# Designing an antibody Fv against an IS4 family transposase

The surface covered by the binder was a largely helical part of an IS4 family transposase from Rickettsieae, with a mixture of aromatic, aliphatic and charged side chains. The target sequence may represent only one domain of the protein. None of these antibodies was made or assayed, so every structure and binding effect is a computational prediction.

Target sequence: MIIAWRVLFLTYIGRYHPSLSCELFYEEVEWKSVYIIAYKKPPPNNAPSIGKINKIIAGFGGFLNRKSDKAPGIKSMWIGLQRLRDFTLPFKTFNSLKTYG

Starting Fv: VH: QVQLVQSGGGVVQPRRSLRLSCAASGFTSKRIFMHWVRQAPGKGLEWVAVITYDGAIKYYADSVKGRFTVSRDNSKNTLYLQMNSLRAEDTSVYYCARMELRPSGGFRTMTGLDTWGQGTLVTVSS VL: QPVLTQPPSASGSPGQRVTISCSGSSSNFEFLPVNWYQQLPGTAPKLLIYSNDKRPSGVPDRFSGSKSGTSASLAISGLQSEDEAVYYCAAFDFIDGFRTVFGGGTKLTVL

Predicted starting complex, target first:
């Protein structure tokens, strides 16, 4: 279960400090899984920014990322983070995360 | 096992400069934010500055902005506070403190200031 | 950023339960995690509670934290003489920088 203040924290960091590396806030398996799900390609060696990753995660929750749109809101981030957790949990359990690296 | 050992304090005249050091041991991590917190004699805690691990993001309290600079040398695992244009009001015990982003439920979340240095007294007097 | 207000003092007898309040002046306080620090005389502060209600390793379970709306509380049950200290609430303000905002502190006396 994702605790609400953590969703707020990640959302606000992506809004106000979008250039920070996402690896400060996400485990390697999470942000690499975002990349694999979104792009269906091997993830890069260098972690992307938190702003970029949050937009992709929010897209799993309905964020459209149009030019007029602000950074993702709380609702789209909450849904997106839950879907990301649902995807990554089985891999952590079976130690299958090495296939992404 | 995590320790923060501070140095560099002392008595200094107003308008002079001083540099404080805070050496960390027992850890290295891109996920550590370092803080400076000060406490004037008989007073409460006042946050002074924070720096991210890579040094790219720094924030300062309004009372010190433009006069103090936080920095770090990750090869020495050491945090610095350069204090310029010192005033009597800067007299305090200065603490360095660590905030870690640690795993929680598949994501990282911040702790509080979970490790503190021993404190370094800076006295600004004529 | 929020102003955190604590009573300047509190007291209790050994074995009793004491609570220390912390109220935030800003609606943003509701969404900020609250930490509590204990400062024994002549020592550096020590983290007692983080993320509103979590205890770091080594902190006895007689210390507990809670938060509701714009108010947070530290409870100390089974009060002991070594609990005599100054207690600070703090909010980590990640909305306008990564700064910690401290309350004024509460001096706890064990009678």
């Amino acid at each position: 279960m994702i605790i609400a203040w953590r969703v707020l924290f990640l959302t606000y960091i992506g809004r106000y400090h979008p250039s920070l590396s996402c690896e400060l806030f996400y485990e390697e398996v999470e942000w690499k899984s975002v990349y694999i799900i979104a792009y269906k390609k091997p993830p890069p060696n260098n972690a992307p920014s938190i702003g970029k990753i949050n937009k992709i995660i929010a897209g799993f929750g309905g964020f459209l990322n149009r030019k007029s749109d602000k950074a993702p809101g709380i609702k789209s981030m909450w849904i997106g983070l839950q879907r990301l957790r649902d995807f990554t949990l089985p891999f952590k359990t079976f130690n299958s995360l090495k296939t992404y690296g | 096992q995590v320790q923060l050992v501070q140095s560099g304090g002392g008595v200094v005249q107003p308008r002079r400069s001083l540099r404080l050091s805070c050496a960390a041991s027992g850890f290295t991590s891109k996920r550590i934010f370092m803080h400076w917190v000060r406490q004037a004699p008989g007073k409460g805690l006042e946050w002074v500055a924070v720096i991210t691990y890579d040094g790219a993001i720094k924030y300062y309290a309004d009372s010190v902005k433009g006069r103090f600079t936080v920095s770090r040398d990750n090869s020495k695992n050491t945090l610095y506070l350069q204090m310029n244009s010192l005033r009597a009001e800067d007299t305090s015990v200065y603490y360095c403190a660590r905030m870690e982003l640690r795993p929680s439920g598949g994501f990282r979340t911040m702790t509080g200031l979970d490790t503190w240095g021993q404190g370094t007294l800076v006295t600004v007097s004529s | 950023q929020p102003v955190l207000t604590q009573p300047p003092s509190a007291s209790g007898s050994p074995g009793q339960r004491v609570t220390i309040s912390c109220s935030g002046s800003s609606s943003n306080f509701e969404f900020l995690p609250v930490n509590w620090y204990q400062q024994l005389p002549g020592t550096a502060p020590k983290l007692l509670i983080y993320s509103n209600d979590k205890r770091p390793s080594g902190v006895p379970d007689r210390f507990s934290g809670s938060k509701s709306g714009t108010s947070a509380s530290l409870a100390i049950s089974g009060l002991q003489s070594e609990d005599e200290a100054v207690y600070y609430c703090a909010a980590f303000d990640f909305i306008d920088g990564f700064r910690t905002v401290f309350g004024g502190g509460t001096k706890l006396t064990v009678l």

Residues are numbered sequentially along each chain, not by an antibody numbering scheme. Each round began from the current lead, the best design up to that point, and was judged against it.

## Round 1: heavy-chain R108L

R108L replaced an arginine in CDR-H3. Its contacts were unknown, because the starting Fv could not be placed reliably on the target. The modeled complex suggested that the substitution tightened binding, and the variant became the current lead.

Heavy-chain Leu108 lay against target Tyr26 and Glu27. A compact, uncharged side chain probably suited the tyrosine ring and the glutamate's carbon stem better than arginine did.

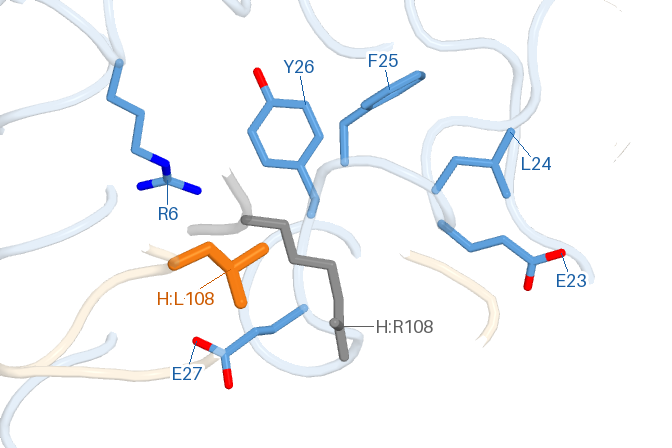
Heavy-chain R108L near target Tyr26 and Glu27, with the old side chain in gray, the new one in orange and target residues in blue. These views use one predicted model apiece and draw its polar contacts as dashes; the text counts only contacts that most of the models share.

## Round 2: light-chain I95G

I95G removed a CDR-L3 side chain that rested on target Tyr12. Predicted affinity was maintained, and the lead stayed as it was.

Light-chain Gly95 only grazed target Tyr12 and Tyr16, and light-chain Phe98 lost target His17. Light-chain Phe94 gained contact with Tyr12, which may have compensated for the missing isoleucine.

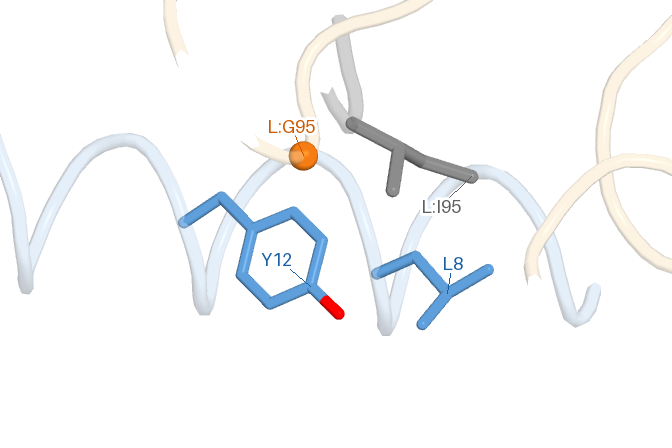
Light-chain I95G with target Leu8 and Tyr12.

## Round 3: heavy-chain L108R, light-chain I95F

L108R restored arginine in place of the leucine touching target Tyr26 and Glu27, while I95F put a ring where isoleucine met target Tyr12. The pair produced looser predicted binding than the current lead and was dropped.

No dependable binding arrangement emerged. Given round 1, the arginine was the likelier cause, but the phenylalanine's effect was not isolated.

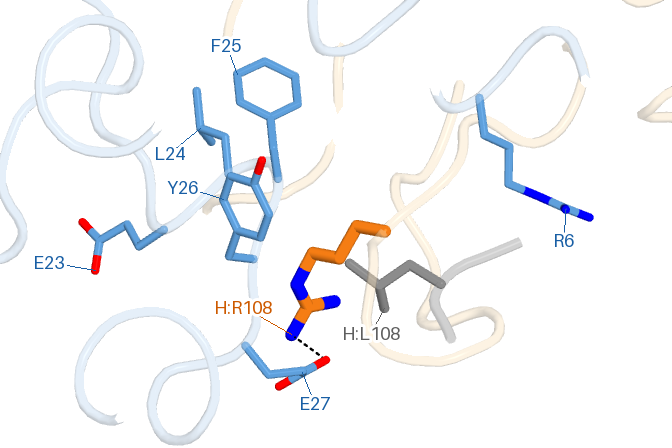
Heavy-chain L108R with target Arg6 and the stretch from Glu23 to Glu27.

## Round 4: light-chain F31I and P33L

F31I and P33L altered two CDR-L1 residues, which touched target Leu8 and Trp5, respectively. Together they were affinity-enhancing in the model, and both were carried forward.

Light-chain Ile31 and Leu33 kept the same partners. Heavy-chain Pro103 gained target Phe25 and Tyr26, and the heavy-chain Gly105 backbone hydrogen-bonded to target Glu27, while heavy-chain Phe33 and Gly106 lost contacts. The aliphatic pair may have fitted this hydrophobic helix face better and shifted the whole Fv, though neither substitution could be credited alone.

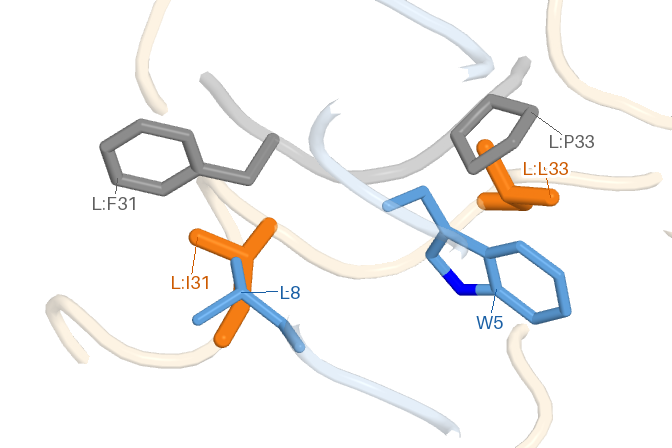
Light-chain F31I and P33L with target Trp5 and Leu8.

## Round 5: heavy-chain G106V

G106V added a branched side chain to a CDR-H3 glycine whose backbone hydrogen-bonded to target Arg6. Computed affinity was lower than the current lead's, so glycine stayed.

Heavy-chain Val106 touched target Gln82 and Arg85, and the backbone bond to Arg6 passed to heavy-chain Gly105. Despite some other gains, heavy-chain Tyr59 lost target His17 and heavy-chain Pro103 lost target Phe25. Valine's restricted backbone may have reshaped the loop and disturbed the wider fit.

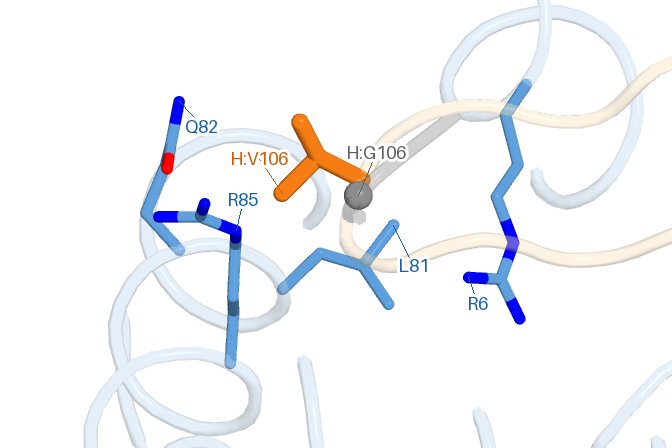
Heavy-chain G106V with target Arg6, Gln82 and Arg85, the old binder being laid onto the new pose.

## Round 6: heavy-chain S104R

S104R changed a CDR-H3 serine that only brushed target Glu27. Modeled with the target, the variant seemed no different as a binder and was not kept.

Heavy-chain Arg104 made equally marginal contact, with no salt bridge. It probably faced solvent, where a nearby opposite charge offers little.

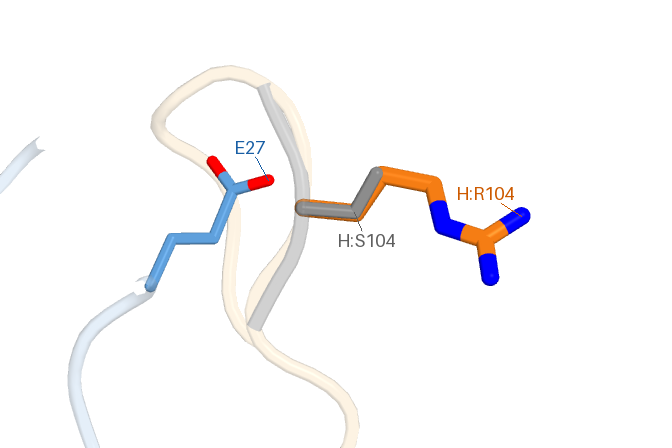
Heavy-chain S104R with target Glu27.

## Round 7: heavy-chain L108F, light-chain K54Y

L108F enlarged the leucine, which in the current lead sat among target Trp5, Arg6, Phe9 and Leu10. K54Y replaced a CDR-L2 lysine that scarcely reached target Ile2. The model suggested that the pair loosened binding, and both were discarded.

Light-chain Tyr54 settled against Ile2. Heavy-chain Phe108 kept Arg6 but otherwise moved to target Phe25, Tyr26 and Glu27, where heavy-chain Pro103 and Gly105 lost their contacts. The ring may have displaced its loop neighbors, although the tyrosine could also have contributed.

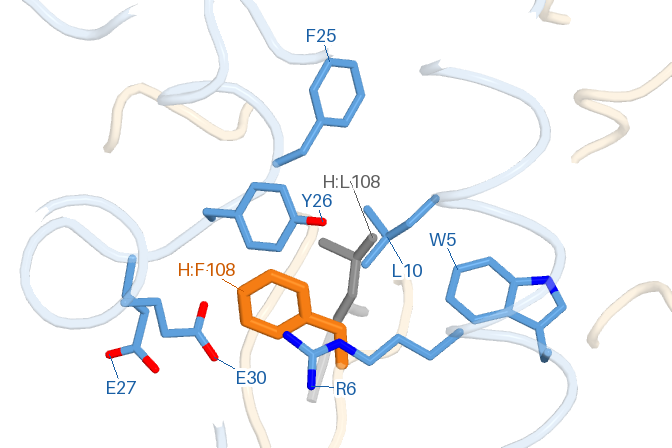
Heavy-chain L108F with target Trp5, Arg6, Leu10, Phe25, Tyr26 and Glu27.

## Round 8: heavy-chain L108Y, light-chain L33P

L108Y put tyrosine in place of the leucine among target Trp5, Arg6, Phe9 and Leu10, and L33P returned proline to a position touching Trp5. Predicted affinity decreased sharply, leaving the lead unchanged.

The Fv could no longer be placed with confidence. Light-chain Pro33 had allowed a defined complex in round 1, so the bulky, partly polar tyrosine was suspect, alone or in combination with the proline.

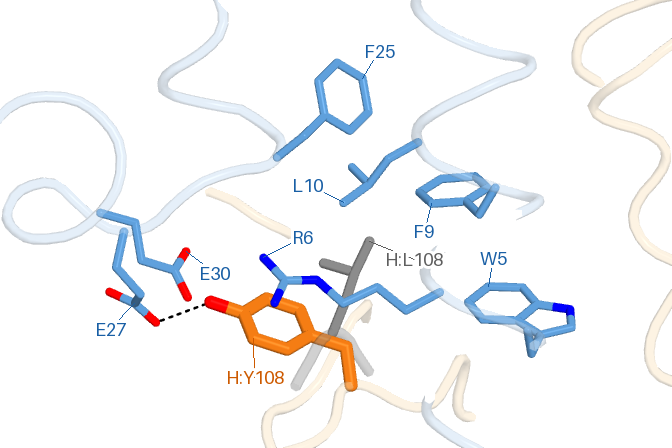
Heavy-chain L108Y with target Trp5, Arg6, Phe9 and Leu10.

## Round 9: heavy-chain M110H

M110H replaced a CDR-H3 methionine lying against target Trp5 and Phe9. It produced much looser predicted binding than the current lead and was rejected.

The model found no reliable complex. A rigid, polar imidazole was probably a poor replacement for a flexible, nonpolar chain beside these aromatic rings.

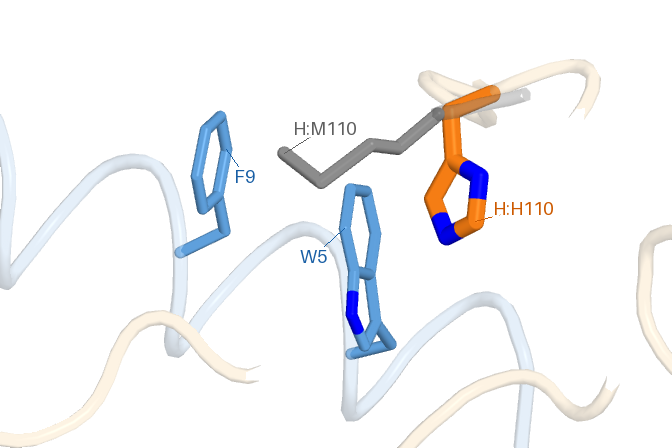
Heavy-chain M110H with target Trp5 and Phe9.

## Round 10: light-chain I95M

I95M exchanged the isoleucine on target Tyr12 for a longer, unbranched residue. The substitution was predicted to enhance affinity, and the variant became the current lead.

Light-chain Met95 retained Tyr12, so the contacts alone did not explain the gain. Its flexible, sulfur-containing chain may have fitted the ring more closely.

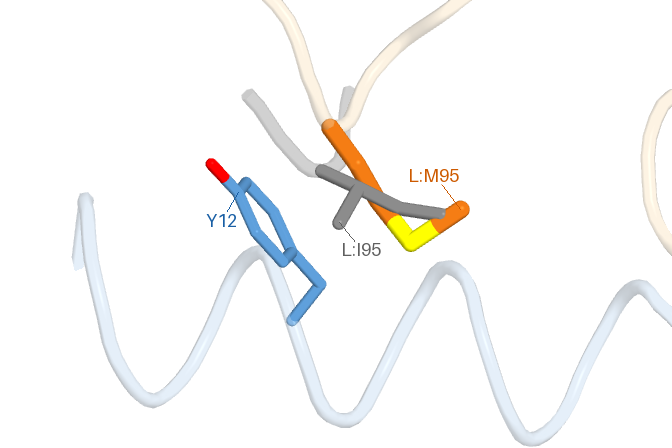
Light-chain I95M with target Tyr12.

## Round 11: heavy-chain L108M, light-chain M95G

L108M changed the leucine touching target Trp5, Arg6, Phe9 and Leu10, while M95G removed the side chain on target Tyr12. Computed affinity was far lower than the current lead's, and neither was kept.

Heavy-chain Met108 held the leucine's partners and added target Phe25, whereas light-chain Gly95 hardly reached Tyr12. Giving up the gain from round 10 probably contributed. However, glycine had matched isoleucine in round 2, so Met108 may have shared responsibility for so large a drop.

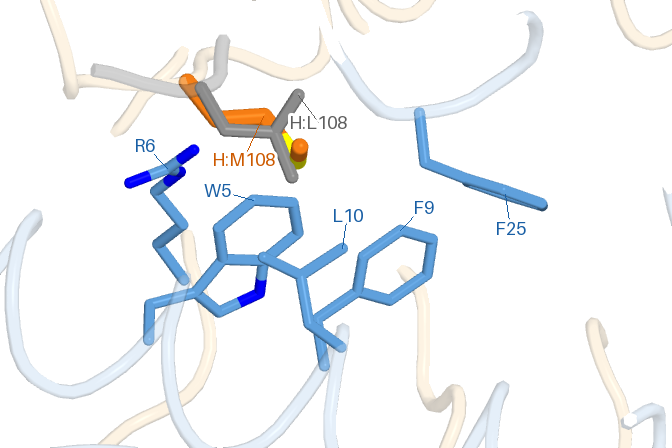
Heavy-chain L108M with target Trp5, Arg6, Phe9, Leu10 and Phe25.

## Round 12: heavy-chain Y59F, light-chain F98L

Y59F removed the hydroxyl from a CDR-H2 tyrosine touching target His17. F98L shrank a CDR-L3 residue touching target Ile13 and His17. The modeled variant seemed to bind about as well as the current lead, which was retained.

Heavy-chain Phe59 stayed on His17, but light-chain Leu98 merely skimmed Ile13. Heavy-chain Arg31 and Phe33 took over target Phe25 from heavy-chain Pro103. Gains and losses may have canceled.

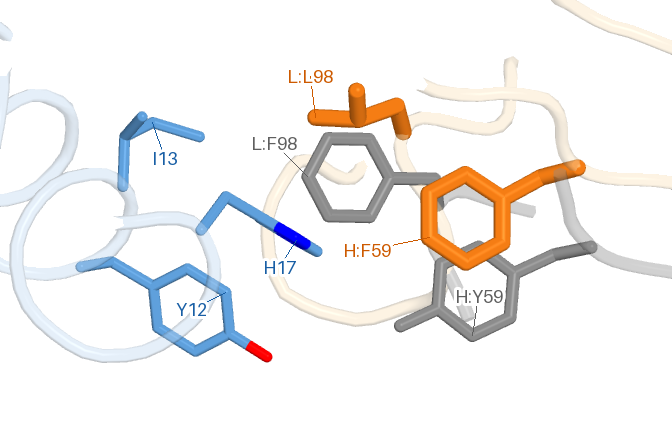
Heavy-chain Y59F and light-chain F98L with target Tyr12, Ile13 and His17.

## Round 13: heavy-chain S104H

S104H changed the serine at the fringe of target Glu27. The modeled complex suggested no change in binding, and serine stayed.

Like arginine before it, heavy-chain His104 made only glancing contact with Glu27, consistent with an exposed position that contributed little.

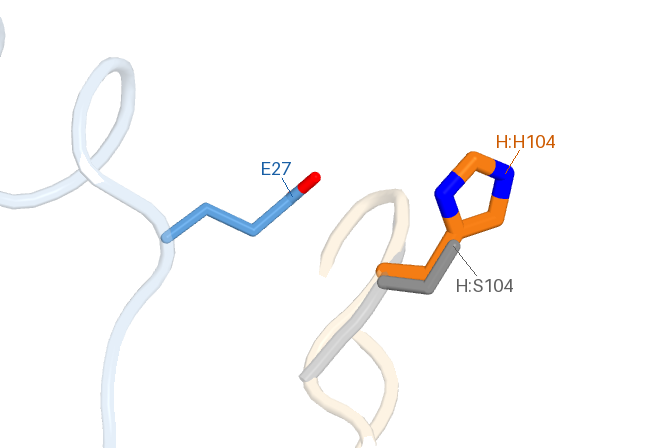
Heavy-chain S104H with target Glu27.

## Round 14: heavy-chain M34E, light-chain I31Q

M34E changed a CDR-H1 methionine with no steady target contact, and I31Q made the residue on target Leu8 polar. Predicted affinity increased, and both substitutions entered the current lead.

Heavy-chain Glu34 also lacked a steady contact, while light-chain Gln31 still touched Leu8. Elsewhere in the heavy chain, Arg31 gained target Phe25, Phe33 gained target Phe9 and Phe107 gained target Arg6. Meanwhile, Pro103 lost target Phe25 and Tyr26, and Arg31 lost its hydrogen bond to the target Glu23 backbone. The benefit may have come indirectly from loop repositioning and could not be assigned to either substitution.

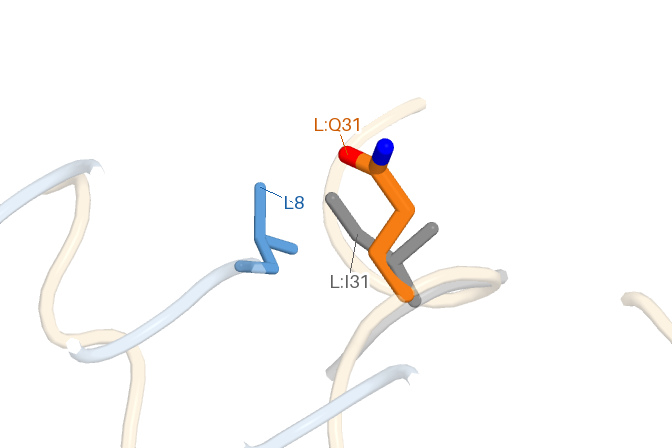
Light-chain I31Q with target Leu8.

## Round 15: heavy-chain M110W

M110W placed a large indole where methionine met target Trp5 and Phe9. It produced looser predicted binding than the current lead and was dropped.

Heavy-chain Trp110 kept both partners and reached target Phe25, but heavy-chain Phe33 and Leu101 lost Phe9. The indole probably crowded its neighbors away from that ring.

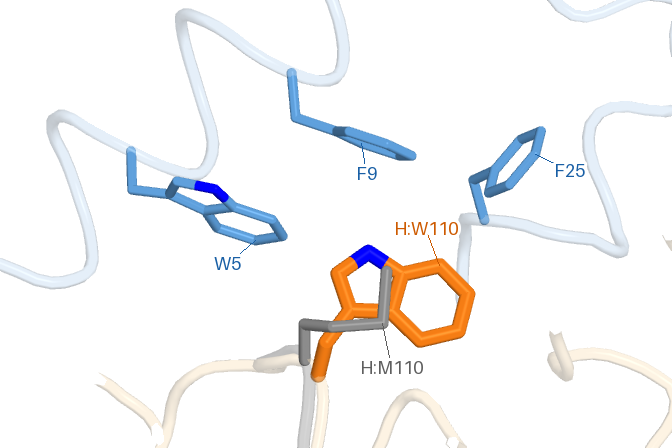
Heavy-chain M110W with target Trp5, Phe9 and Phe25.

## Round 16: heavy-chain M110F, light-chain Q31I

M110F replaced the methionine on target Trp5 and Phe9, and Q31I restored isoleucine at the contact with target Leu8. The combination was affinity-reducing in the model, so the lead stood.

Heavy-chain Phe110 kept both partners, and light-chain Ile31 touched Trp5 as well as Leu8. However, light-chain Phe94 lost Trp5, heavy-chain Arg31 lost target Phe25, and the salt bridge from heavy-chain Lys30 to target Glu23 disappeared. A poor fit for rings at heavy-chain position 110 would agree with rounds 9 and 15, but the reversion may also have mattered.

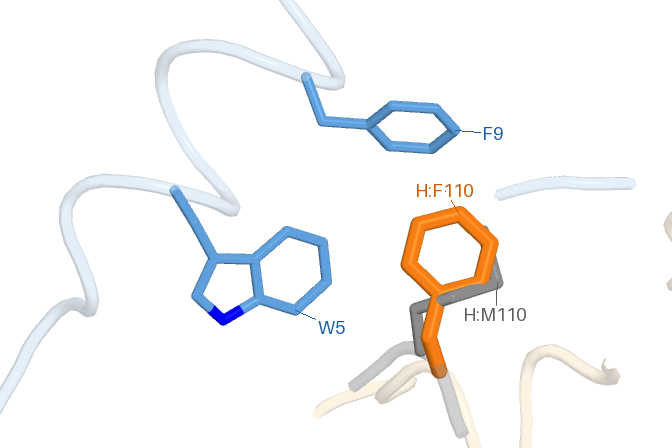
Heavy-chain M110F with target Trp5 and Phe9.

## Round 17: heavy-chain F107D

F107D put an acid in place of a CDR-H3 ring resting against target Ile3, Arg6 and Arg85. Computed affinity was similar to the current lead's, and the substitution was not adopted.

Heavy-chain Asp107 formed a salt bridge with Arg85, and heavy-chain Arg31 hydrogen-bonded to the target backbone at Glu23 and Tyr26. These gains may have offset the lost ring contacts and other losses, including the salt bridge between heavy-chain Lys30 and target Glu23.

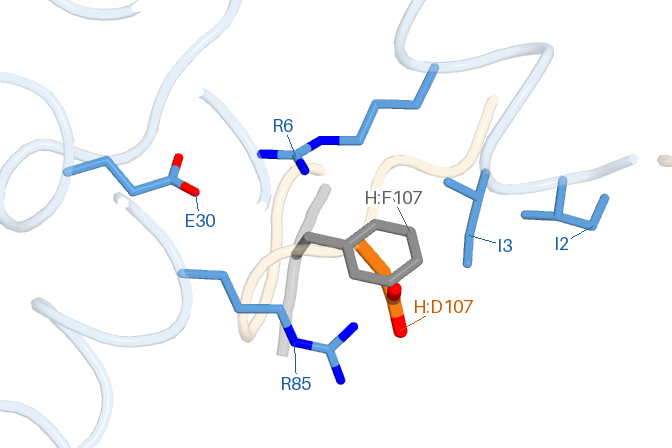
Heavy-chain F107D with target Ile3, Arg6 and Arg85.

## Round 18: heavy-chain F107M

F107M exchanged the same ring on target Ile3, Arg6 and Arg85 for a flexible chain. The modeled variant appeared no different as a binder, and phenylalanine stayed.

Heavy-chain Met107 preserved those contacts, suggesting that the position did not need an aromatic residue.

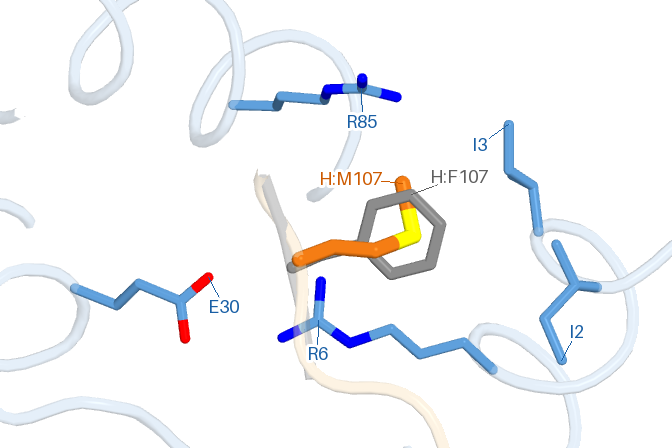
Heavy-chain F107M with target Ile3, Arg6 and Arg85.

## The final design

The best design overall came from round 14. It carried heavy-chain M34E and R108L with light-chain F31Q, P33L and I95M. Its predicted binding was far better than the starting Fv's, although the interface was modeled with only moderate confidence.

Final Fv: VH: QVQLVQSGGGVVQPRRSLRLSCAASGFTSKRIFEHWVRQAPGKGLEWVAVITYDGAIKYYADSVKGRFTVSRDNSKNTLYLQMNSLRAEDTSVYYCARMELRPSGGFLTMTGLDTWGQGTLVTVSS VL: QPVLTQPPSASGSPGQRVTISCSGSSSNFEQLLVNWYQQLPGTAPKLLIYSNDKRPSGVPDRFSGSKSGTSASLAISGLQSEDEAVYYCAAFDFMDGFRTVFGGGTKLTVL

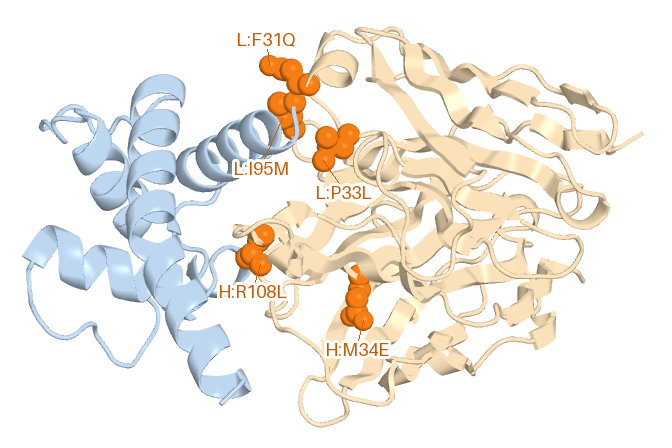
The final complex, with the target in pale blue, the binder in pale orange and side chains that differ from the start as orange spheres.

## What the target wanted from a binder

The predictions favored nonpolar coverage of the helix face bearing target Trp5, Leu8, Phe9 and Tyr12, together with nearby Phe25. Heavy-chain Phe33 and Leu101 covered Phe9 and Phe25, while light-chain Leu33 and Phe94 met Trp5. Light-chain Gln31 showed that a polar residue could be accommodated beside Leu8. Around this core, heavy-chain Lys30 paired with target Glu23, and the heavy-chain Gly106 backbone hydrogen-bonded to target Lys92.

The clearest predicted preferences were for aliphatic side chains: methionine at heavy-chain 110 against Trp5 and Phe9, methionine at light-chain 95 against Leu8 and Tyr12, and leucine at heavy-chain 108. That leucine ended on target Tyr26 and Glu27, though its partners varied between models. Heavy-chain positions 104 and 107 were permissive, the latter accepting either nonpolar bulk or an acid paired with target Arg85.

The models argued against rings at heavy-chain 110, especially histidine, against valine at heavy-chain 106 and against arginine at heavy-chain 108. Variants with aromatics or methionine at 108 also fared worse, though always alongside a second substitution. Extra contacts from a larger side chain did not improve predicted binding when neighboring residues lost theirs.